# A helical minibinder against a LiaF-like domain

A phenylalanine on one of the target's loops meets both helices of the starting minibinder. The target is a cell wall-active antibiotics response LiaF-like C-terminal domain-containing protein from Bacillota. All structures and outcomes here come from comparing computed models, and none is measured.

Target sequence: MKKGKIIGVAGLAALAGSGYAAYKTMTKVKVLKATYDQVIAFNGSEKKYETFEGDSYAAVFAGVEIDLSEAEMVGDSASLRIYAEFAGVEITVPKDWNVKVDGIADKAGVSNQVDYRPDDTTSKRLTIDYNIKFAGLEIKRVDEEDTIEVEIEDEPSFGDPEIKESDAPAES

Starting binder: SVAEVTELFFIAAEITMELGDIVDETVEELGDELAEEARRLRNSYNDLVGNIYITLGRLMRPAARQ

The two are predicted to dock like this:
């Protein structure tokens, strides 16, 4: 059978509960607060905007939902900056916005479900810049554009997991 | 609890790091001759990692609204 690797994972989890990990994270949070307006650490945040003029988020051991689906942009363009480490960030954008997404991901996954139209100069323009590690970032339109035609069609990755996870949760 | 989900983030990081190393080695072995297979493997890794952390992030958010 497998040896060592499973024990290593358990050992890492025990070390992660140490005060040293908490201390390092709190020091990092202080630095992030100097650079980002919304810093979420060891917590969750769900924010729905009525107007949007730009914002910046840092998420560390966190879950963040940024709901722009009904927002009105102030001006013709705005920016949204995302820092995430040990985090999941979900962004929903309005149907009409022209959204450009760019950034750096390391040991992280980005699901960008919106098109950028560089020739469109009449739509409101949102620029999303990300810097993420050990994290997931999902960007989608309000319009149920879950038209991701994943070749594994039985269970789309971003569906409701409770429908699927009930019979043999191997979540180790 | 927040503490439990925090621990899950650390476990996920260990797993995704080890998987990332395996993927990197496999992509190198596939080389240019099997570039399409290498691309699909990297995309599968990206999707898996994204799903893991999105799910853990959802566990950190309040069960907001009844």
């Amino acid at each position: 059978m497998k040896k060592g690797k499973i024990i290593g994972v358990a050992g890492l989890a025990a070390l992660a509960g140490s005060g040293y990990a908490a201390y390092k994270t709190m020091t990092k949070v202080k630095v992030l607060k100097a650079t980002y307006d919304q810093v979420i650490a060891f917590n969750g945040s769900e924010k729905k905007y009525e107007t949007f003029e730009g914002d910046s988020y840092a998420a560390v051991f966190a879950g963040v939902e940024i709901d722009l689906s009904e927002a009105e942009m102030v001006g013709d363009s705005a920016s949204l900056r995302i820092y995430a480490e040990f985090a999941g960030v979900e962004i929903t954008v309005p149907k009409d916005w022209n959204v450009k997404v760019d950034g750096i991901a390391d040991k992280a996954g980005v699901s960008n479900q919106v098109d950028y139209r560089p020739d469109d100069t009449t739509s409101k323009r949102l620029t999303i810049d990300y810097n993420i590690k050990f994290a997931g970032l999902e960007i989608k339109r309000v319009d149920e554009e879950d038209t991701i035609e994943v070749e594994i069609e039985d269970e789309p990755s971003f569906g409701d997991p409770e429908i699927k996870e009930s019979d043999a949760p191997a979540e180790s | 609890s927040v503490a439990e989900v925090t621990e899950l983030f650390f476990i996920a990081a260990e797993i995704t790091m080890e998987l990332g190393d395996i993927v990197d080695e496999t992509v190198e072995e596939l080389g240019d001759e099997l570039a399409e297979e290498a691309r699909r493997l990297r995309n599968s890794y990206n999707d898996l990692v994204g799903n893991i952390y999105i799910t853990l992030g959802r566990l950190m958010r309040p069960a907001a609204r009844q």

That phenylalanine is target F134. Together with target F42, F61 and F86, it forms an aromatic surface for the binder's first helix. The second helix crosses strands rich in glycine and alanine, with acidic target residues E46, E65, E90 and E138 nearby. Each trial makes replacements in the binder and is compared with the parent sequence, the best design up to that point.

## The aromatic loops

Trial 1 combines T to P at position 6, E to Q at position 7 and Y to R at position 45. Binder T6 packs against target F42 and F61, E7 has no lasting contact, and Y45 grazes target K107. The variant underperforms badly in silico. None of the new residues holds a contact, and binder N46 loses its hydrogen bond to the target backbone. Proline may distort the first helix, though the three effects cannot be separated.

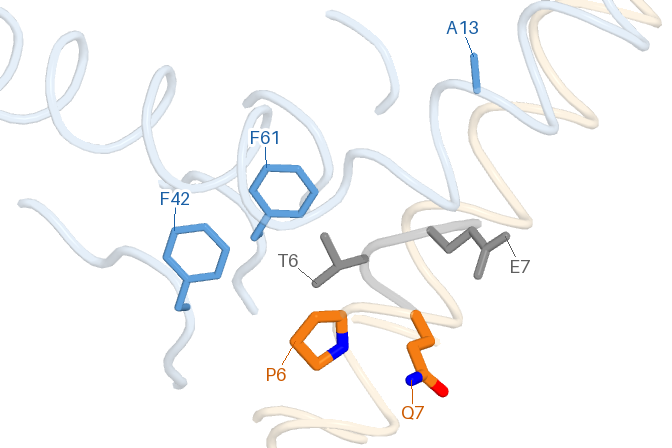
T to P at position 6 and E to Q at position 7 near target A13, F42 and F61, with old side chains gray, new ones orange and target residues blue. Only one of the repeated predictions is pictured each time, with dashes for its possible hydrogen bonds; only those that persist from model to model count as bonds in the text.

Trial 2 replaces A with E at position 13, where the alanine rests on target F86 and F134. This is predicted to be neutral, and the parent sequence stays. Glutamate touches the same rings, perhaps through its methylene groups, while binder N46 again loses its contacts.

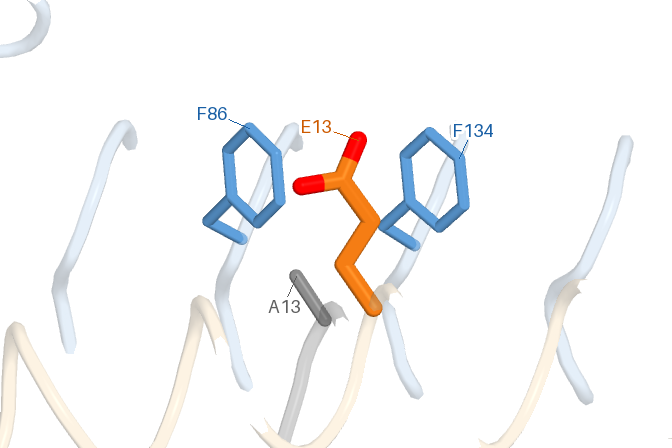
A to E at position 13, beside target F86 and F134.

Trial 3 brings T to I at position 6, F to L at position 10 and P to E at position 62. Binder T6 contacts target F42 and F61, F10 contacts target A21 and F61, and P62 lies on target G44. The combination comes out ahead in the prediction and becomes the parent sequence. I6 keeps both rings, L10 keeps F61, and E62 makes no stable contact, while binder M60 and A64 reach target N43. Isoleucine may suit the aromatic surface better than threonine, and removing proline may regularize the second helix, but no single replacement can be credited.

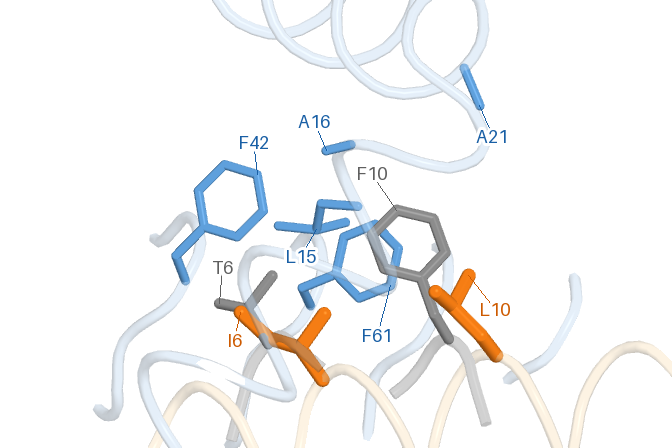
F to L at position 10 and T to I at position 6, with target A21, F42 and F61.

## The strands and their acidic edge

Trial 4 changes R to K at position 61. The arginine lies across target G63 and V64, packs against E65, and forms salt bridges with E46 and E90. The prediction is level with the parent sequence, which is retained. Lysine pairs with target E46 and E65, suggesting that either positive side chain can serve this acidic patch.

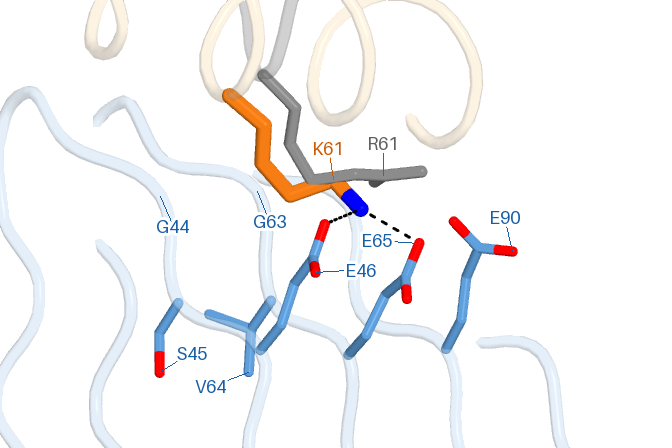
R to K at position 61, among target E46, G63, E65 and E90.

Trial 5 tests S to I at position 1, Y to L at position 45 and I to L at position 54. Binder S1 makes no steady contact and Y45 only brushes target K107, whereas I54 sits on target G88, E90, G136, L137 and E138. The design comes out far behind in the prediction. The binder shifts, L54 loses target E90, and neither I1 nor L45 engages. Isoleucine's branching may fit this flat stretch better, although the other replacements could contribute.

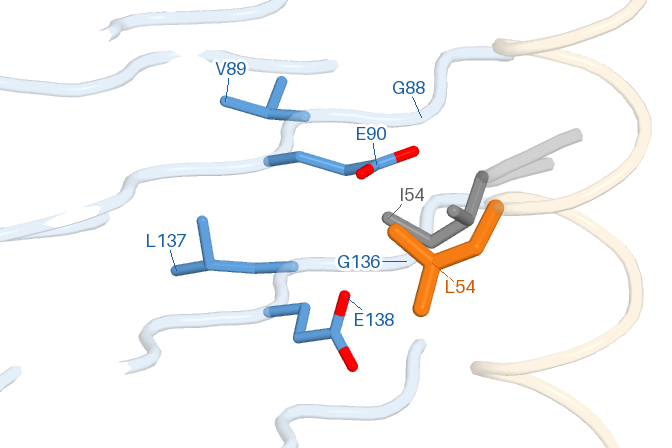
I to L at position 54, over target G88, E90, G136, L137 and E138.

## Both ends of the aromatic surface

In trial 6, M to L at position 17 alters a residue that packs on target F134. The replacement is predicted to be neutral and is not kept. Leucine retains that ring and adds target K107, so a different hydrophobic shape seems to do the same job.

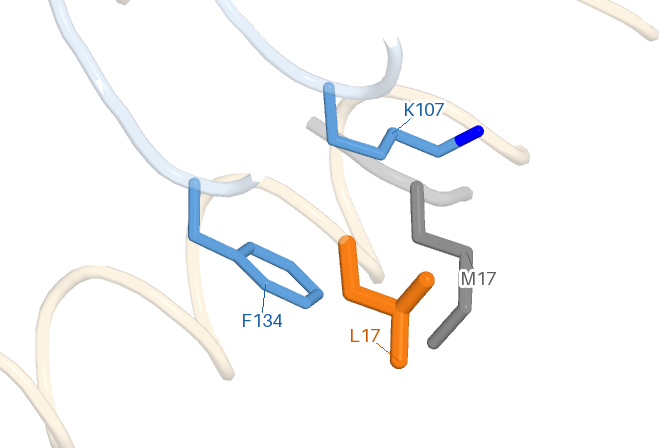
M to L at position 17, near target K107 and F134.

Trial 7 introduces S to Y at position 1, I to W at position 6 and T to Y at position 16. Binder S1 is free of stable contacts, I6 meets target F42 and F61, and T16 skims target K107 and F134. The set is predicted to be strongly deleterious. W6 keeps only F42, Y16 just grazes F134, and Y1 finds no partner. Binder F9, A13 and V49 each lose a contact as packing rearranges. The added bulk may unseat the helix, but which ring is responsible is unresolved.

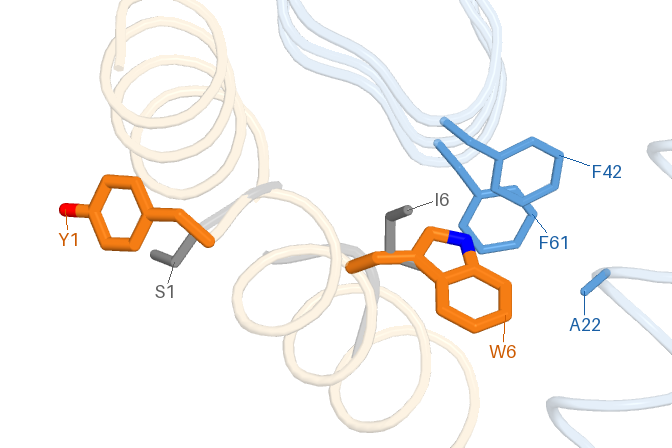
I to W at position 6 and S to Y at position 1 near target A22, F42 and F61, with the old binder laid onto the new pose.

## The lysine loop and neighboring strands

Trial 8 makes one replacement, V to Q at position 49, where valine packs against target A108. It underperforms in silico. Glutamine keeps that contact, reaches target K107 and hydrogen bonds to the A108 backbone. The new bond may not repay the cost of shielding a longer, polar side chain from water.

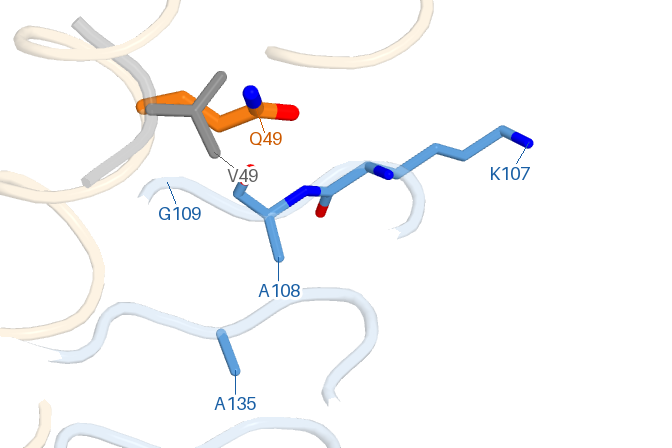
V to Q at position 49, beside target K107, A108 and G109.

Trial 9 is D to H at position 24, whose aspartate only just reaches target K107. The predicted outcome is unchanged, as is the parent sequence. Histidine makes no lasting contact, and there was apparently little to lose.

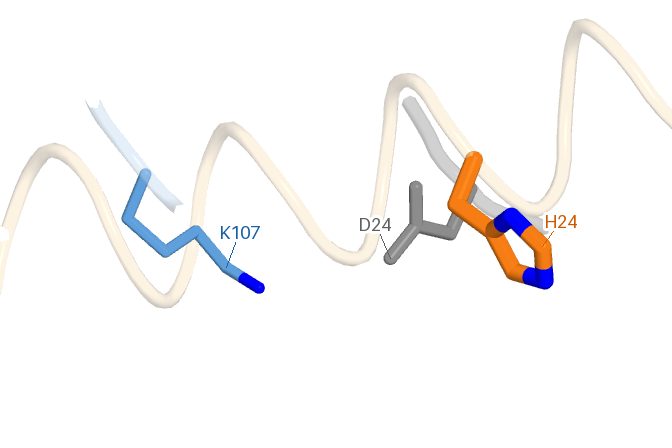
D to H at position 24, near target K107.

Trial 10 changes R to F at position 58, where arginine forms salt bridges with target E90 and E138. The variant draws level in silico and is not adopted. Phenylalanine holds no contact at all. Those salt bridges may add little overall, as is common for charge pairs exposed to water.

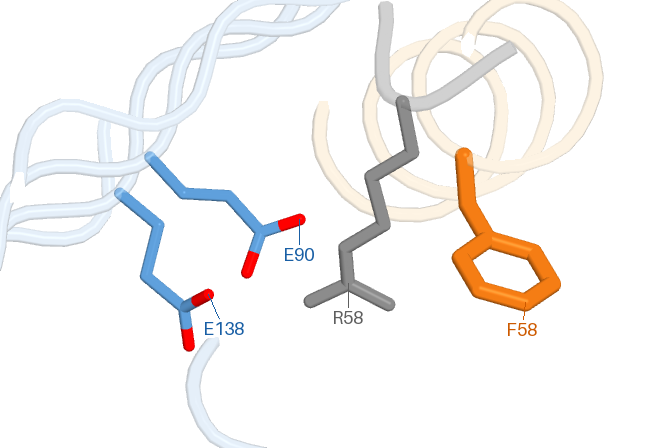
R to F at position 58, with target E90 and E138.

Trial 11 tries Y to H at position 45, where tyrosine lightly touches target K107. This is predicted to be neutral, so the parent sequence stands. Histidine gives up the contact, suggesting that it matters little in this pose.

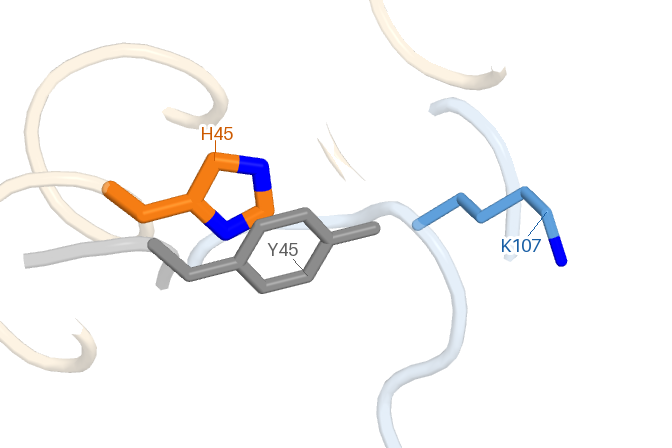
Y to H at position 45, next to target K107.

Trial 12 joins G to D at position 20, G to Y at position 50 and R to K at position 58. Binder G20 grazes target K107, G50 grazes target G109 and G136, and R58 pairs with target E90 and E138. The design comes out even in the prediction and is set aside. D20 forms a salt bridge with K107, Y50 packs on target G109 and S111 and hydrogen bonds to E138, and K58 barely reaches E90. Gains and losses may cancel, or each may be small.

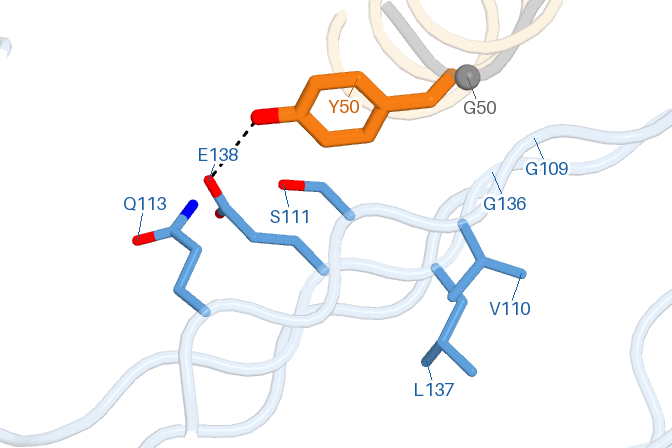
G to Y at position 50, with target G109, S111 and E138.

## The end of the second helix

Trial 13 combines E to Y at position 4, M to V at position 17 and R to F at position 65. Binder E4 has no steady partner, M17 contacts target F134, and R65 forms a salt bridge with target E46. The result is predicted to be neutral, and nothing is carried forward. Y4 remains unengaged, V17 touches target K107 and F134, and F65 lies along target G44, S45 and E46. Ring packing might stand in for the charge pair.

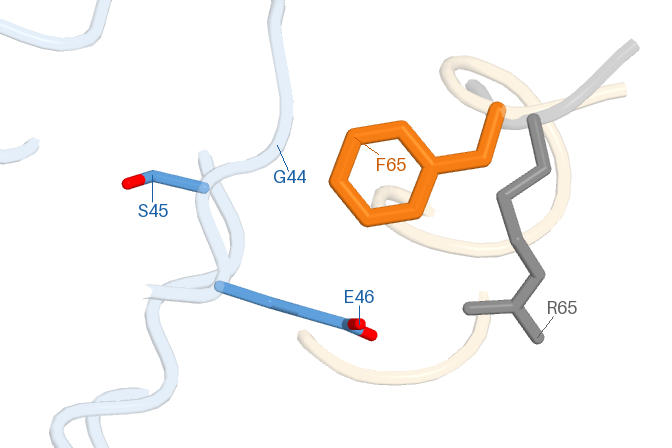
R to F at position 65, along target G44, S45 and E46.

Trial 14 changes only R to N at position 65, the partner of target E46. It matches the parent sequence in silico without displacing it. Asparagine makes no stable contact, so neither the salt bridge nor substitute packing appears necessary here.

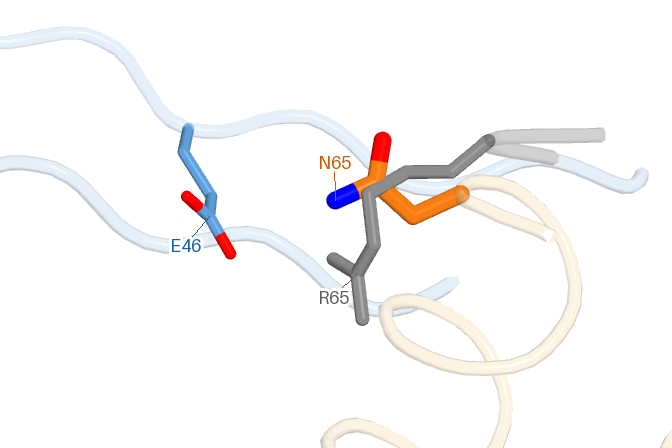
R to N at position 65, near target E46.

## The target helix and the lysine loop

Trial 15 is E to G at position 14, where glutamate has no lasting target contact. It outperforms the parent sequence in silico and takes its place. Glycine lightly touches A14 and S18 on the target's helix. Binder F9 gains target A62, M17 gains target F86, and N46 gains target A108. Meanwhile binder I6, F9 and A13 lose target F61, A87 and F134, respectively. Glycine usually destabilizes helices, but removing the side chain here may let the target's helix approach more closely.

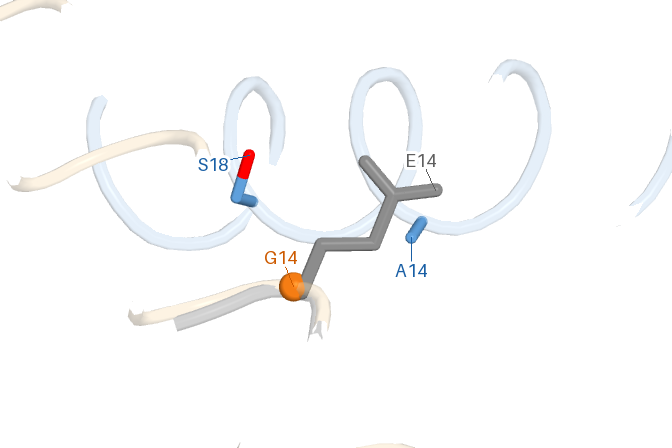
E to G at position 14 beside target A14 and S18, with the old binder laid onto the new pose.

Trial 16 tests D to Q at position 24, where aspartate now forms a salt bridge with target K107. The replacement is predicted to be neutral and is not retained. Glutamine loses the contact, which suggests that this bridge is also dispensable.

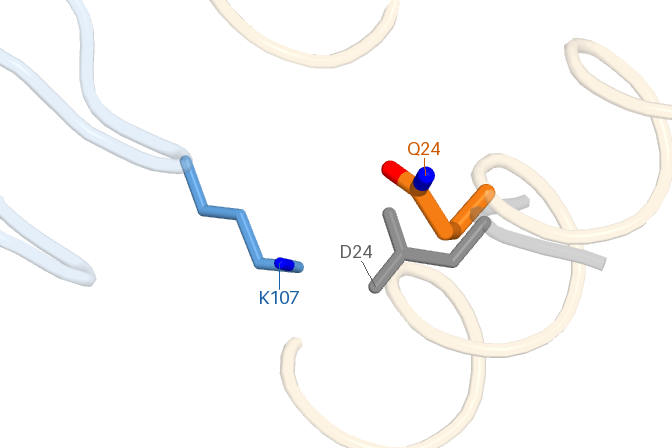
D to Q at position 24, with target K107.

Trial 17 makes D to N at position 24, starting from the same salt bridge with target K107. This variant comes out behind in the prediction. Asparagine only brushes the lysine, and the packing gains and losses listed for trial 15 reverse. Lost charge cannot by itself explain the result, since glutamine is tolerated. The rearrangement may matter, but the local contacts do not reveal its cause.

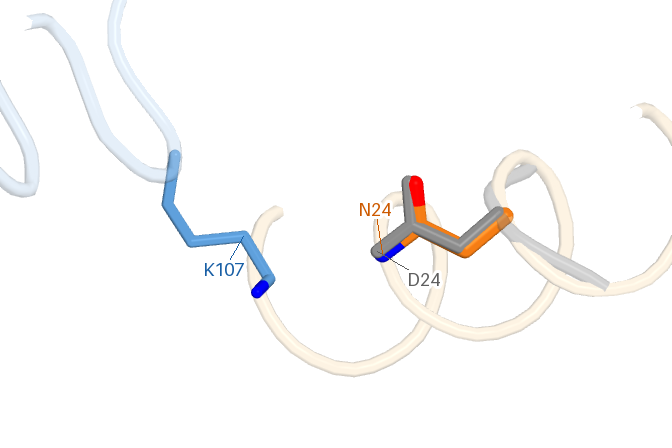
D to N at position 24 near target K107, with the old binder laid onto the new pose.

Trial 18 combines V to E at position 2, L to D at position 10 and R to K at position 58. Binder V2 skims target F42 and N43, while L10 packs on target S18 and F61 and hydrogen bonds to S18 through its backbone. Binder R58 bridges target E90 and E138, close to the like charge of target K140. The design underperforms by a wide margin in silico. E2 packs on F42, D10 only grazes target L12 and S18, and K58 barely meets E90. The binder shifts, and its A13 and M17 lose target F86. A charge at hydrophobic position 10 is the likeliest cause, though it is not tested alone.

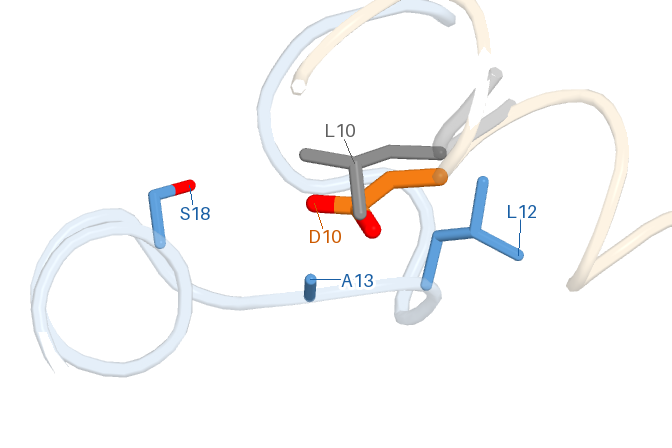
L to D at position 10 near target L12, A13 and S18, with the old binder laid onto the new pose.

Trial 19 brings I to L at position 11, Y to Q at position 45 and R to L at position 58. Binder I11 has no stable contact, Y45 now packs on target K107, and R58 pairs with target E90 and E138. The combination is predicted to be deleterious. L11 and Q45 hold no contacts, L58 just touches E90, and binder D24 loses its salt bridge. The first helix repacks much as in trial 17, which may contribute. Positions 45 and 58 each tolerate a replacement in the earlier parent sequence, so the cause remains uncertain.

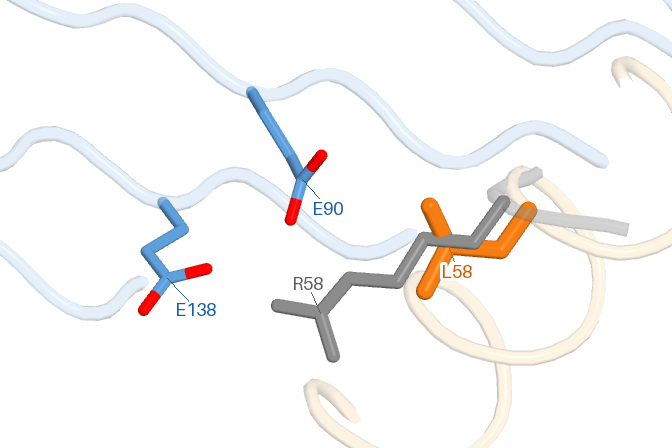
R to L at position 58, with target E90 and E138.

## The whole interface

The best design comes from trial 15 and carries T to I at position 6, F to L at position 10, E to G at position 14 and P to E at position 62. It comes out far ahead of the starting binder in the prediction, with a confidently modelled interface.

Final binder: SVAEVIELFLIAAGITMELGDIVDETVEELGDELAEEARRLRNSYNDLVGNIYITLGRLMREAARQ

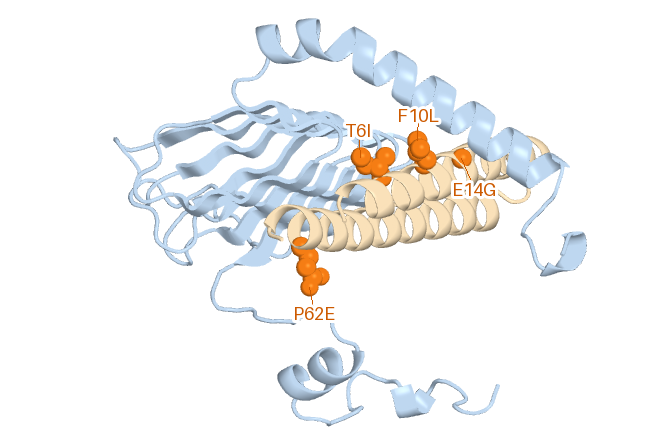
The final complex, with the target pale blue, the binder pale orange and side chains that differ from the start as orange spheres.

The predictions favor a hydrophobic first helix against target F42, F61, F86 and F134, carried by binder I6, F9, L10, A13 and M17. Moderate aliphatic side chains suit positions 6, 10 and 17, and glycine is favored over glutamate at position 14, facing the target's helix. On the second helix, binder V49 and Y53 cover target F134, and I54 lies on target G88 and G136. Valine is preferred to glutamine at position 49, while F9 and Y53 are never varied and are supported only by their contacts. Arginine or lysine suits position 61 at the acidic edge, whereas the salt bridges from positions 24, 58 and 65 each appear optional.

The predictions disfavor asparagine at position 24. They also suggest avoiding proline or tryptophan at position 6, aspartate at position 10 and leucine at position 54, although each of those four appears only alongside other replacements.